Antibody Fv mutations against a ChsH2 C-terminal OB-fold domain

The target is the ChsH2 C-terminal OB-fold domain-containing protein from Desulfotruncus arcticus.

Target sequence: MNYLTCLKCEKCGKINMLPAIHCRNCGYGQLNEINFSEGALYSYTKIHVPPDGWNSTTPYIVGVIELEKGSLVSALYSGEKDALTVGNRVNLMLKDERLFFW

Starting Fv, with the heavy chain (HC) and light chain (LC) each numbered sequentially: VH: EVQLVESGGGLVQPGGSLRLSCAASGFTFNIYAMHWVRQAPGKGLEWVASISLYSGNTYYADSVKGRFTISADTSKNTAYLQMNSLRAEDTAVYYCARDNPTYLKYWGQGTLVTVSS VL: DIQMTQSPSSLSASVGDRVTITCRASQRVSPFNFLAWYQQKPGKAPKLLIYSASTLQSGVPSRFSGSRSGTDFTLTISSLQPEDFATYYCQQYSDSNIYTFGQGTKVEIK

Predicted structure:
């Protein structure tokens, strides 16, 4: 499965990225695996990389995805829609250490 | 404008070697993965190999494992396919493609490899 | 690994016909429905039509649609146009990072 695996703190509920032994928010030592295949689009940025001598370069989008309230991750947009709406549910996929959303 | 241009195809004898190149332009090269897909004359598409330019991980179809090596030079925006121990069944048009990430969005024009005595 | 069995291998149809092409996966796929459909014309590279089983690529006419039922995936052309005579391929992505194509379906003018 290509979902994002994280560690949820048993005490405060904060989502921690792998690897972690203790919660980064409260220090508690009991973290449980939790998997994400979706989230909410929190913000996004279109990145233009205009090389010298080129007339155009296809831009790409990096999004910030909210897994749960207050727990954010960055992902590369892999969808084909021209317009993204902040607040919408999006799919997530981890491939080769890079997170994609659409 | 996205462009992928393959080169290096030609005629080679069985057991021989050949190196294909795929020059990429019009997109940020090192944040995607590059693929080789082949098509034997009159036949369907067969995925061959991929390289994730953001992790360096490589993957191969069983039919080519141990014989083919995919690589890339990010300073030249170019992917390569080193083909060794070539067989007649490797005769095909070889396409390079860029993924997104579960499908192949952009394709080159293809380069013909013929393995024959 | 997953094998994709595509049917039919060829078909003949007239402009205006409804055309249906099927791919069957040899085993259950991930919940992301990672199947794509491509169109290929003679002497050209394949062109993406549909990704994620049913999502239409930008710029592809709405007469193309994709669906899934279990391990069966279907491409439908609701009213065949002259430019649709081509060979069609499905392609599955597995979580082993392997990409598998169906054998292709050639759509010919009757």
């Amino acid at each position: 499965m290509n979902y994002l695996t994280c560690l949820k703190c048993e005490k405060c509920g904060k989502i921690n990225m792998l690897p972690a032994i203790h919660c980064r928010n409260c220090g508690y030592g009991q973290l449980n695996e939790i998997n994400f295949s979706e989230g909410a689009l929190y913000s996004y940025t279109k990145i233009h990389v205009p090389p010298d001598g080129w007339n155009s370069t296809t831009p790409y989008i990096v999004g910030v995805i909210e897994l749960e309230k207050g727990s954010l991750v960055s992902a590369l947009y892999s969808g084909e829609k021209d317009a993204l709406t902040v607040g919408n549910r999006v799919n997530l996929m981890l491939k080769d250490e890079r997170l994609f959303f659409w | 404008e996205v462009q992928l241009v393959e080169s290096g195809g030609g005629l080679v004898q069985p057991g021989g070697s050949l190196r294909l190149s795929c020059a990429a332009s019009g997109f940020t090269f090192n944040i995607y993965a590059m693929h080789w897909v082949r098509q034997a004359p009159g036949k369907g598409l067969e995925w061959v190999a991929s390289i994730s330019l953001y992790s360096g991980n490589t993957y191969y179809a069983d039919s080519v494992k141990g014989r083919f090596t995919i690589s890339a030079d990010t300073s030249k925006n170019t992917a390569y396919l080193q083909m060794n121990s070539l067989r007649a069944e490797d005769t095909a048009v070889y396409y390079c493609a860029r993924d997104n990430p579960t499908y192949l969005k952009y394709w080159g024009q293809g380069t013909l490899v013929t393995v024959s005595s | 690994d997953i094998q994709m069995t595509q049917s039919p291998s060829s078909l003949s149809a007239s402009v205006g016909d409804r055309v249906t092409i099927t791919c069957r996966a040899s085993q259950r796929v991930s919940p992301f429905n990672f199947l794509a459909w491509y169109q290929q014309k003679p002497g050209k590279a394949p062109k993406l039509l549909i990704y994620s089983a049913s999502t239409l690529q930008s710029g592809v006419p709405s007469r193309f649609s994709g669906s899934r039922s279990g391990t069966d995936f279907t491409l439908t052309i609701s009213s065949l146009q002259p430019e649709d005579f081509a060979t069609y391929y499905c392609q599955q992505y597995s979580d082993s990072n392997i990409y598998t194509f169906g054998q292709g379906t050639k759509v010919e003018i009757k």

Nothing here has been measured at the bench: the structures and the binding outcomes are all computed predictions.

1. The variant with HC Asn30 to Ser, LC Phe32 to Tyr and LC Tyr93 to Phe is predicted to bind about as well as the baseline, the starting Fv, which stays in place. In CDR-L1, Tyr32 gives up the contact with target Trp102, keeps Ser37, and hydrogen bonds to the backbone of target Asn2 and Tyr3. In CDR-L3, Phe93 stays against target Lys95 but leaves Met93, while HC Ser30 loses a faint contact with target Arg98. The gains and losses may simply cancel.

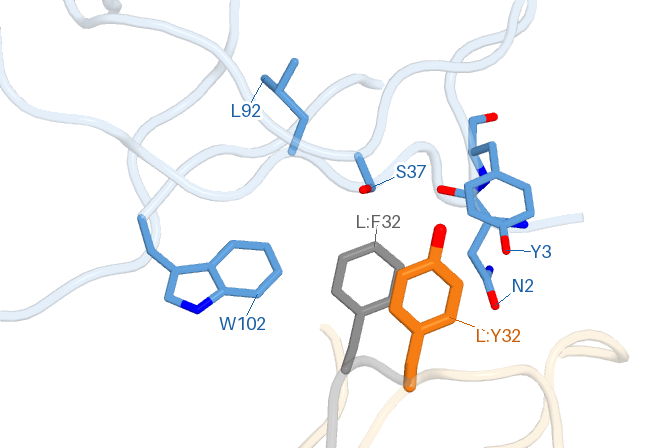
LC Phe32 to Tyr near target Asn2, Tyr3, Ser37 and Trp102, with the old side chain gray, the new one orange and target residues blue. Each close-up shows one of several predicted models, with close polar atoms joined by dashes; a bond that most other predictions lack is treated as absent in the text.

2. For LC Ser30 to Phe, LC Tyr51 to Arg and LC Asp95 to Tyr, predicted binding is far lower. No reliable pose emerges, so only the old contacts offer clues. Framework Tyr51 rests against target Glu80, Asp95 hydrogen bonds to the backbone of target Met1, and Ser30 has no consistent partner. Arginine looks like a natural match for Glu80, but HC Lys105 already pairs with it, so another positive charge may be unwelcome.

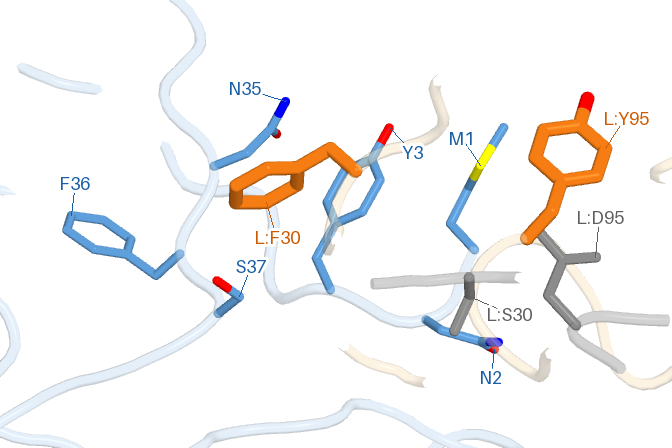
LC Asp95 to Tyr and LC Ser30 to Phe, with target Met1, Asn2, Tyr3 and Ser37.

3. Against the baseline, HC Ile31 to Tyr, HC Asn100 to Ala and LC Phe34 to Tyr together give far worse predicted binding. The model cannot place this variant with confidence. HC Ile31, in CDR-H1, sits against target Tyr60, Leu76 and Arg98, where a ring may be too bulky. Alanine cannot reproduce the side-chain hydrogen bonding of HC Asn100, which engages the target Ser78 backbone, and LC Tyr34 brings a hydroxyl to the greasy patch at target Met93 and Trp102. Any of these could be responsible.

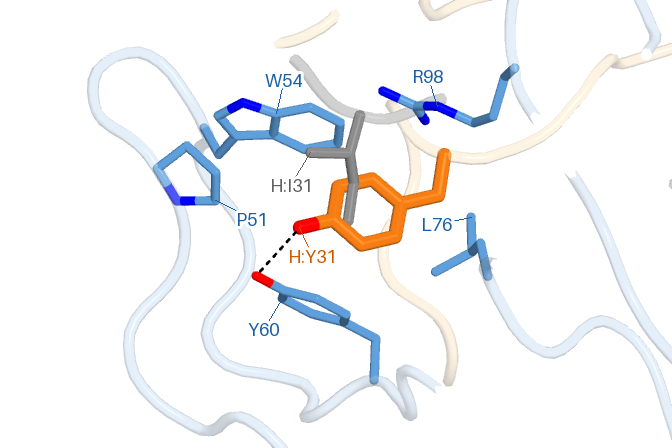
HC Ile31 to Tyr, with target Trp54, Tyr60, Leu76 and Arg98.

4. Combining HC Pro101 to Ser, HC Tyr106 to Phe and LC Tyr93 to Phe is expected to leave the Fv much less able to bind. The docking is too uncertain to read. LC Phe93 is tolerated in variant 1 and HC Tyr106 has no regular target contact, so suspicion falls on HC Pro101. Its ring lies against target Met93, Lys95 and Phe100, and serine would remove both nonpolar surface and a restraint on CDR-H3.

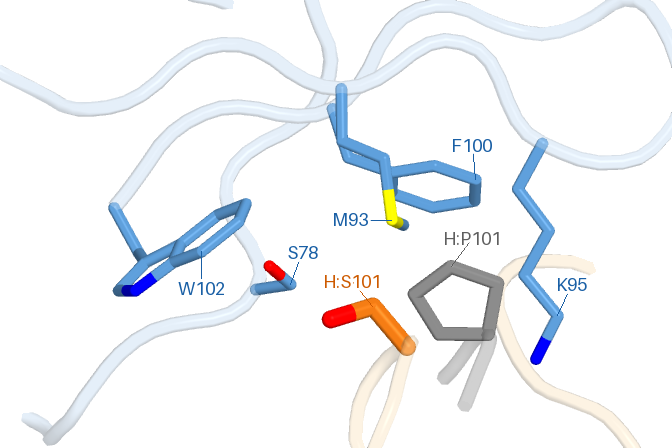
HC Pro101 to Ser, with target Met93, Lys95 and Phe100.

5. With HC Gly26 to Glu, HC Ser55 to Tyr and LC Phe32 to Gln, computed binding drops sharply. No convincing complex forms. In the baseline, HC Gly26 hydrogen bonds through its backbone to target Thr58, a close approach that a side chain could disturb. HC Ser55 sits against target Asp96, perhaps without room for tyrosine, and LC Gln32 removes the ring lying on target Ser37 and Trp102.

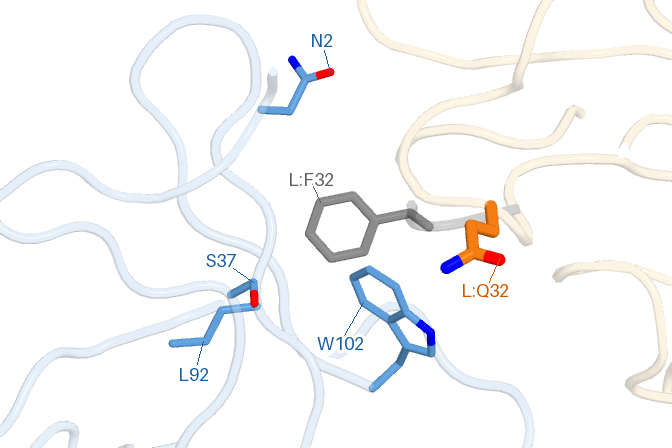
LC Phe32 to Gln, with the variant laid onto the earlier design's pose near target Ser37 and Trp102.

6. HC Asn57 to Arg, HC Lys105 to Ala and LC Tyr99 to Trp make a variant modelled as far worse than the baseline. Its position on the target is unresolved. HC Ala105 gives up the salt bridge to target Glu80, and LC Trp99 adds bulk where tyrosine only grazes target Lys95. In CDR-H2, Asn57 hydrogen bonds to target Asp96. Arginine could pair with that acid in principle, but nothing here shows that it does.

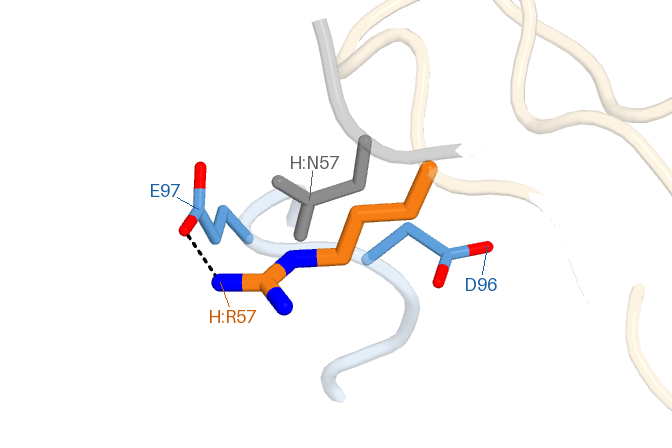
HC Asn57 to Arg, with target Asp96 and Glu97.

7. The variant carrying HC Gly26 to Ser, HC Tyr54 to Arg and LC Tyr51 to Ile is thought to bind far less well. No dependable pose is available. HC Tyr54 lies across target Asp96, Arg98 and Phe100, so arginine would replace a broad ring with a positive charge next to Arg98. The other mutations alter the glycine at target Thr58 and the ring at target Glu80, so the blame cannot be assigned.

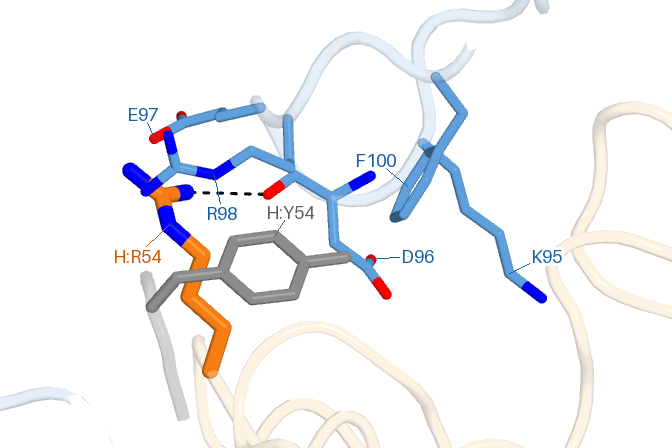
HC Tyr54 to Arg, with target Asp96, Arg98 and Phe100.

8. For HC Ile31 to Leu, HC Tyr54 to Phe and LC Phe32 to Leu, predicted binding is much lower. These mutations look conservative, yet the model finds no trustworthy arrangement. HC Leu31 reshapes the side chain at target Tyr60 and Leu76, HC Phe54 drops a hydroxyl near target Asp96 and Arg98, and LC Leu32 removes the ring beside target Trp102. The old contacts do not reveal which matters most.

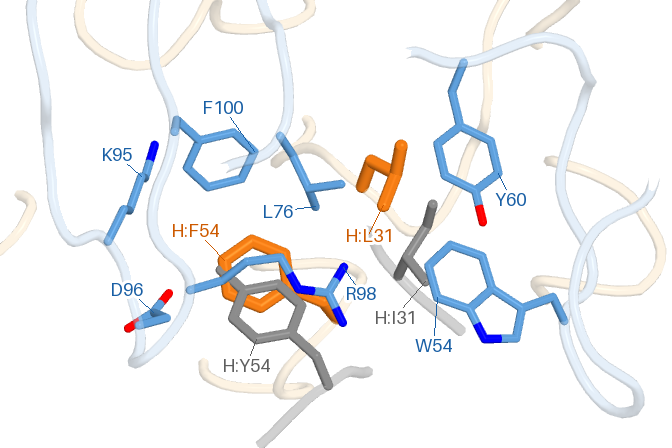
HC Tyr54 to Phe and HC Ile31 to Leu, with target Tyr60, Leu76, Asp96, Arg98 and Phe100.

9. Relative to the baseline, HC Ile31 to Leu, LC Ser30 to Leu and LC Asn97 to Thr are predicted to be far worse. Again the pose is uncertain. LC Ser30 makes no lasting contact and LC Asn97 only brushes target Lys95 and Asp96, so their contacts explain little. HC Leu31 is shared with variant 8, but it has other mutations beside it both times.

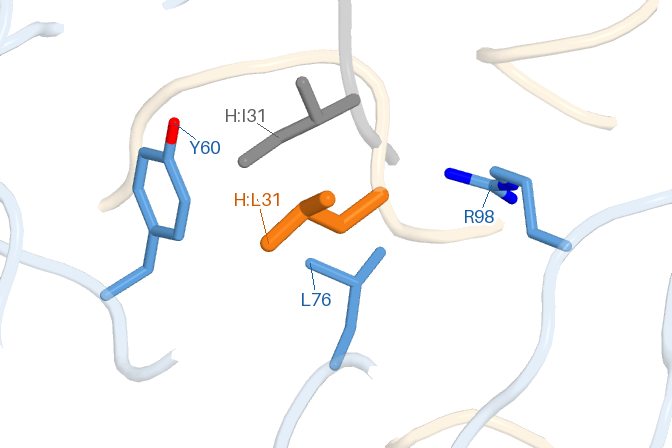
HC Ile31 to Leu, with target Tyr60, Leu76 and Arg98.

10. HC Ile31 to Leu, HC Ala33 to Ser and LC Tyr93 to Phe are expected to leave the Fv about as able to bind, and the baseline is still the starting design. HC Leu31 keeps target Tyr60, Leu76 and the backbone hydrogen bond to Arg98, though it no longer packs against that arginine. Leucine is evidently tolerable, which points to its companions in variants 8 and 9. HC Ser33 gains a hydrogen bond to target Lys95, perhaps offset by LC Phe93 losing target Met93 and LC Phe32 losing Trp102.

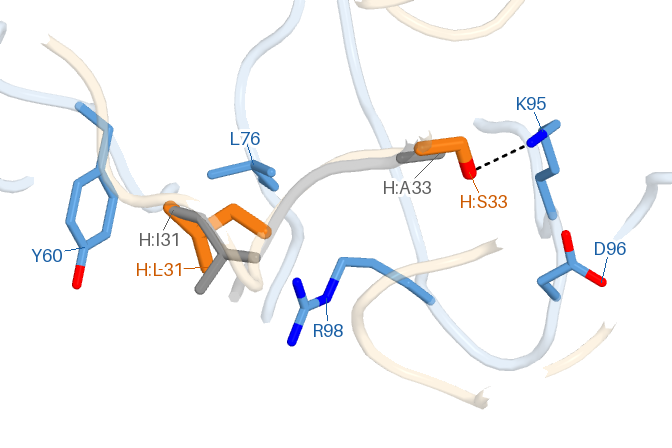
HC Ile31 to Leu and HC Ala33 to Ser, with target Tyr60, Leu76, Lys95 and Arg98.

11. With HC Tyr54 to Glu, HC Ser55 to Gly and HC Asn100 to Thr, modelled binding is lower. HC Glu54 forms a salt bridge with target Arg98 but loses the ring's contacts with Asp96 and Phe100. HC Gly55 lets go of Asp96, and HC Thr100 touches target Ser78 without the hydrogen bond. CDR-H1 gains contacts as HC Thr28 and Asn30 engage the target, but HC Gly26 loses its backbone pairing with Thr58, and LC contacts with target Met93 and Trp102 thin out. The new charge pair apparently cannot cover these losses.

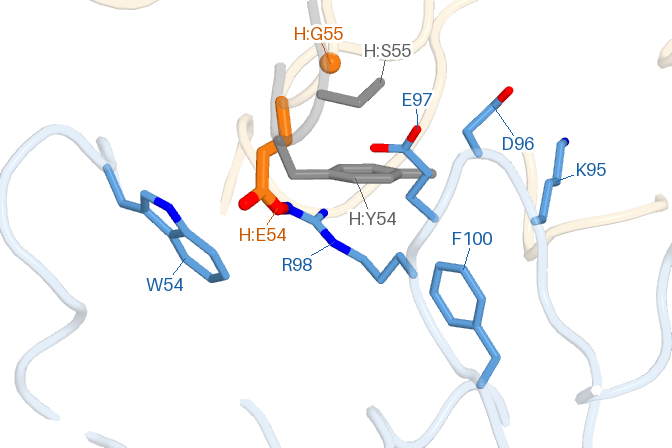
HC Tyr54 to Glu and HC Ser55 to Gly, with target Asp96, Arg98 and Phe100.

12. Set against the baseline, HC Pro101 to Tyr, LC Ser30 to Tyr and LC Tyr51 to Leu give far worse computed binding. The Fv has no well-defined placement. Tyrosine may not fit where proline nestles against target Met93, Lys95 and Phe100, and LC Leu51 removes the ring at target Glu80. All three positions have also been changed in earlier variants with steep predicted losses, so none can be singled out.

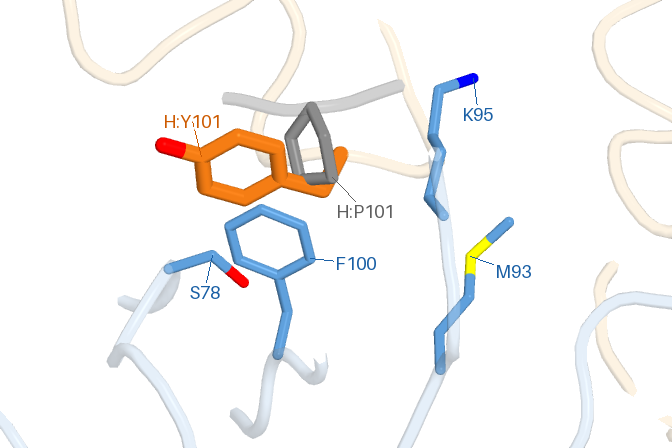
HC Pro101 to Tyr, with target Met93, Lys95 and Phe100.

13. The variant with HC Asn30 to Ser, HC Ile31 to Leu and LC Phe32 to Tyr is predicted to be better able to bind, and all three mutations enter the baseline. LC Tyr32 trades target Trp102 for a hydrogen bond to the Ser37 backbone. HC Leu31 holds target Tyr60, Leu76 and its backbone bond to Arg98, which HC Ser30 just skims. Compared with variant 1, this one adds HC Leu31 and retains LC Tyr93, so the gain could reflect the leucine, the preserved tyrosine contact with target Met93, or both.

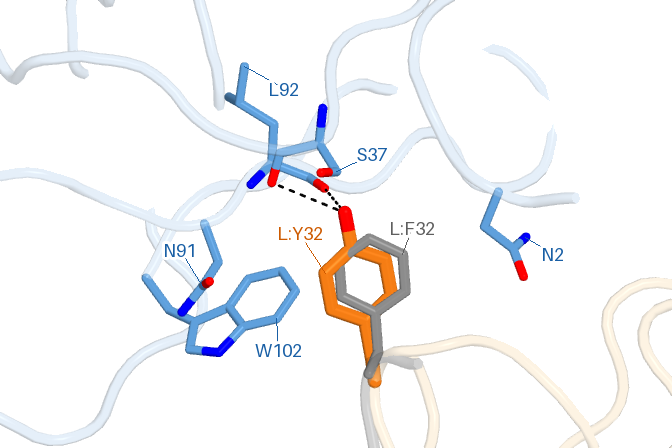
LC Phe32 to Tyr, with target Asn2, Ser37 and Trp102.

14. For HC Asn57 to Leu, HC Tyr59 to His and LC Ser30 to Asn, predicted binding is higher, and this variant becomes the baseline. HC Leu57 gives up a hydrogen bond to target Asp96 but lies along both Asp96 and Glu97, and HC Ser55 now reaches Glu97 too. HC His59 preserves the hydrogen bond to Asp96 with a smaller ring, while LC Asn30 stays clear of the target. A closer fit of CDR-H2 around this acidic loop is a plausible reason, though no mutation is isolated.

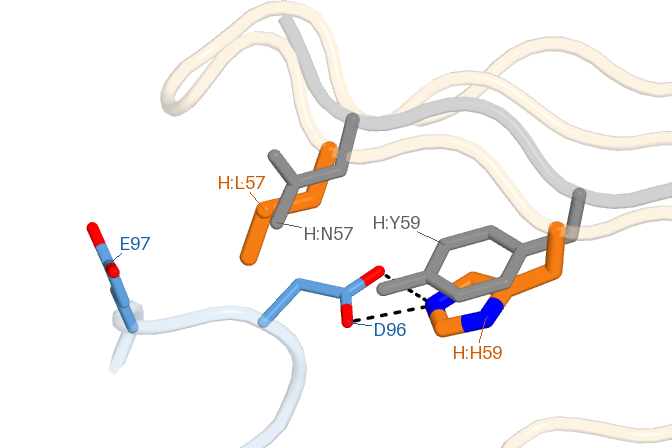
HC Asn57 to Leu and HC Tyr59 to His, with target Asp96 and Glu97.

15. Compared with that baseline, HC Leu31 to Val, HC Leu57 to His and LC Asn97 to Trp are predicted to be far worse. The model settles on no clear pose. Valine may be too short to reach target Tyr60, and histidine replaces the leucine along target Asp96 and Glu97. LC Asn97 hydrogen bonds to Asp96 in the baseline, an interaction that bulky tryptophan is unlikely to preserve.

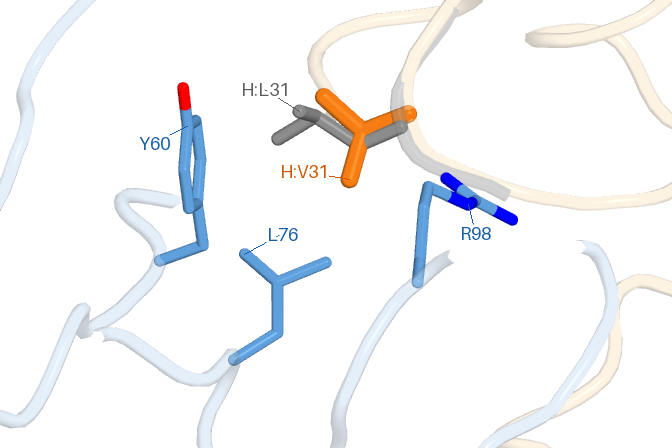
HC Leu31 to Val, with target Tyr60, Leu76 and Arg98.

16. HC Gly26 to Thr, HC Phe27 to Glu and HC Tyr32 to Phe are thought to leave the Fv far less able to bind. HC Glu27 hydrogen bonds to the backbone of target Ser56 and Thr57, and HC Phe32 adds target Phe100 to its Leu76 contact. However, HC Thr26 loses the bonds to target Thr58, HC Thr28 leaves Tyr60, and the hydrogen bonds from HC Leu31 to Arg98 and HC Ser52 to Asp96 disappear. This suggests that CDR-H1 shifts, gaining new contacts at the cost of established ones.

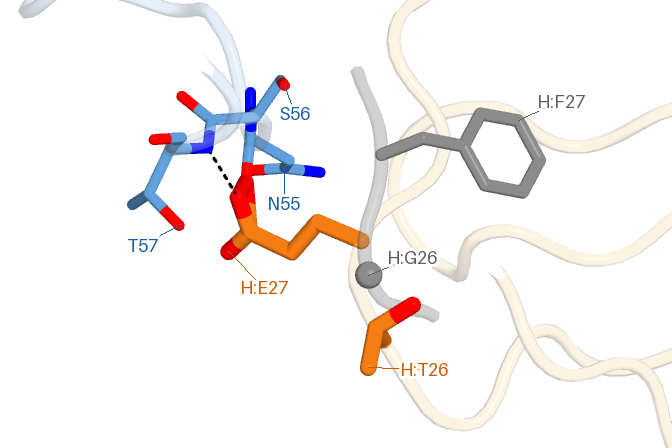
HC Phe27 to Glu and HC Gly26 to Thr, with the old binder laid onto the new pose near target Asn55, Ser56 and Thr57.

The best design overall is variant 14, carrying HC Ser30, Leu31, Leu57 and His59 with LC Asn30 and Tyr32. It is predicted to bind far better than the start, with moderate confidence in the modelled interface.

Final sequence: VH: EVQLVESGGGLVQPGGSLRLSCAASGFTFSLYAMHWVRQAPGKGLEWVASISLYSGLTHYADSVKGRFTISADTSKNTAYLQMNSLRAEDTAVYYCARDNPTYLKYWGQGTLVTVSS VL: DIQMTQSPSSLSASVGDRVTITCRASQRVNPYNFLAWYQQKPGKAPKLLIYSASTLQSGVPSRFSGSRSGTDFTLTISSLQPEDFATYYCQQYSDSNIYTFGQGTKVEIK

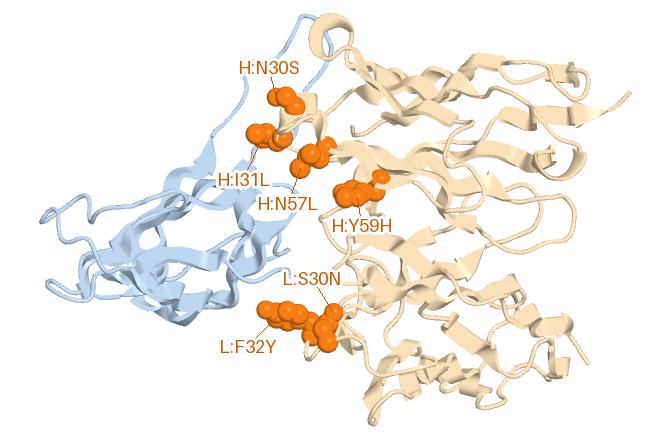
The whole final complex, with the target pale blue, the binder pale orange and the side chains that differ from the start as orange spheres.

For this target, the predictions favor a compact nonpolar contact on the strand residues Met93, Phe100 and Trp102, supplied by HC Pro101, HC Thr102, LC Phe34 and LC Tyr93. Around it, they favor charge partners, with HC Asp99 for target Lys95 and HC Lys105 for target Glu80, and HC Asn100 bonding to the Ser78 backbone. The target's Asp96 and Glu97 loop suits a mix of hydrogen bonders (HC Ser52, Ser55 and His59, and LC Asn97) and packing side chains (HC Tyr54 and Leu57). In CDR-H1, the preference is for glycine at 26 beside target Thr58, and leucine or isoleucine at 31 against Tyr60. Tyrosine at LC 32 belongs to the favored combination, although its hydrogen bond does not persist in the final model.

The predictions argue against replacing HC Gly26, HC Tyr54, HC Asn100, HC Pro101 or LC Tyr51, putting large hydrophobic residues at LC 30, or trading broad packing for a lone salt bridge. Every variant changes several residues at once, so these cautions are firmer for the combinations than for any single position.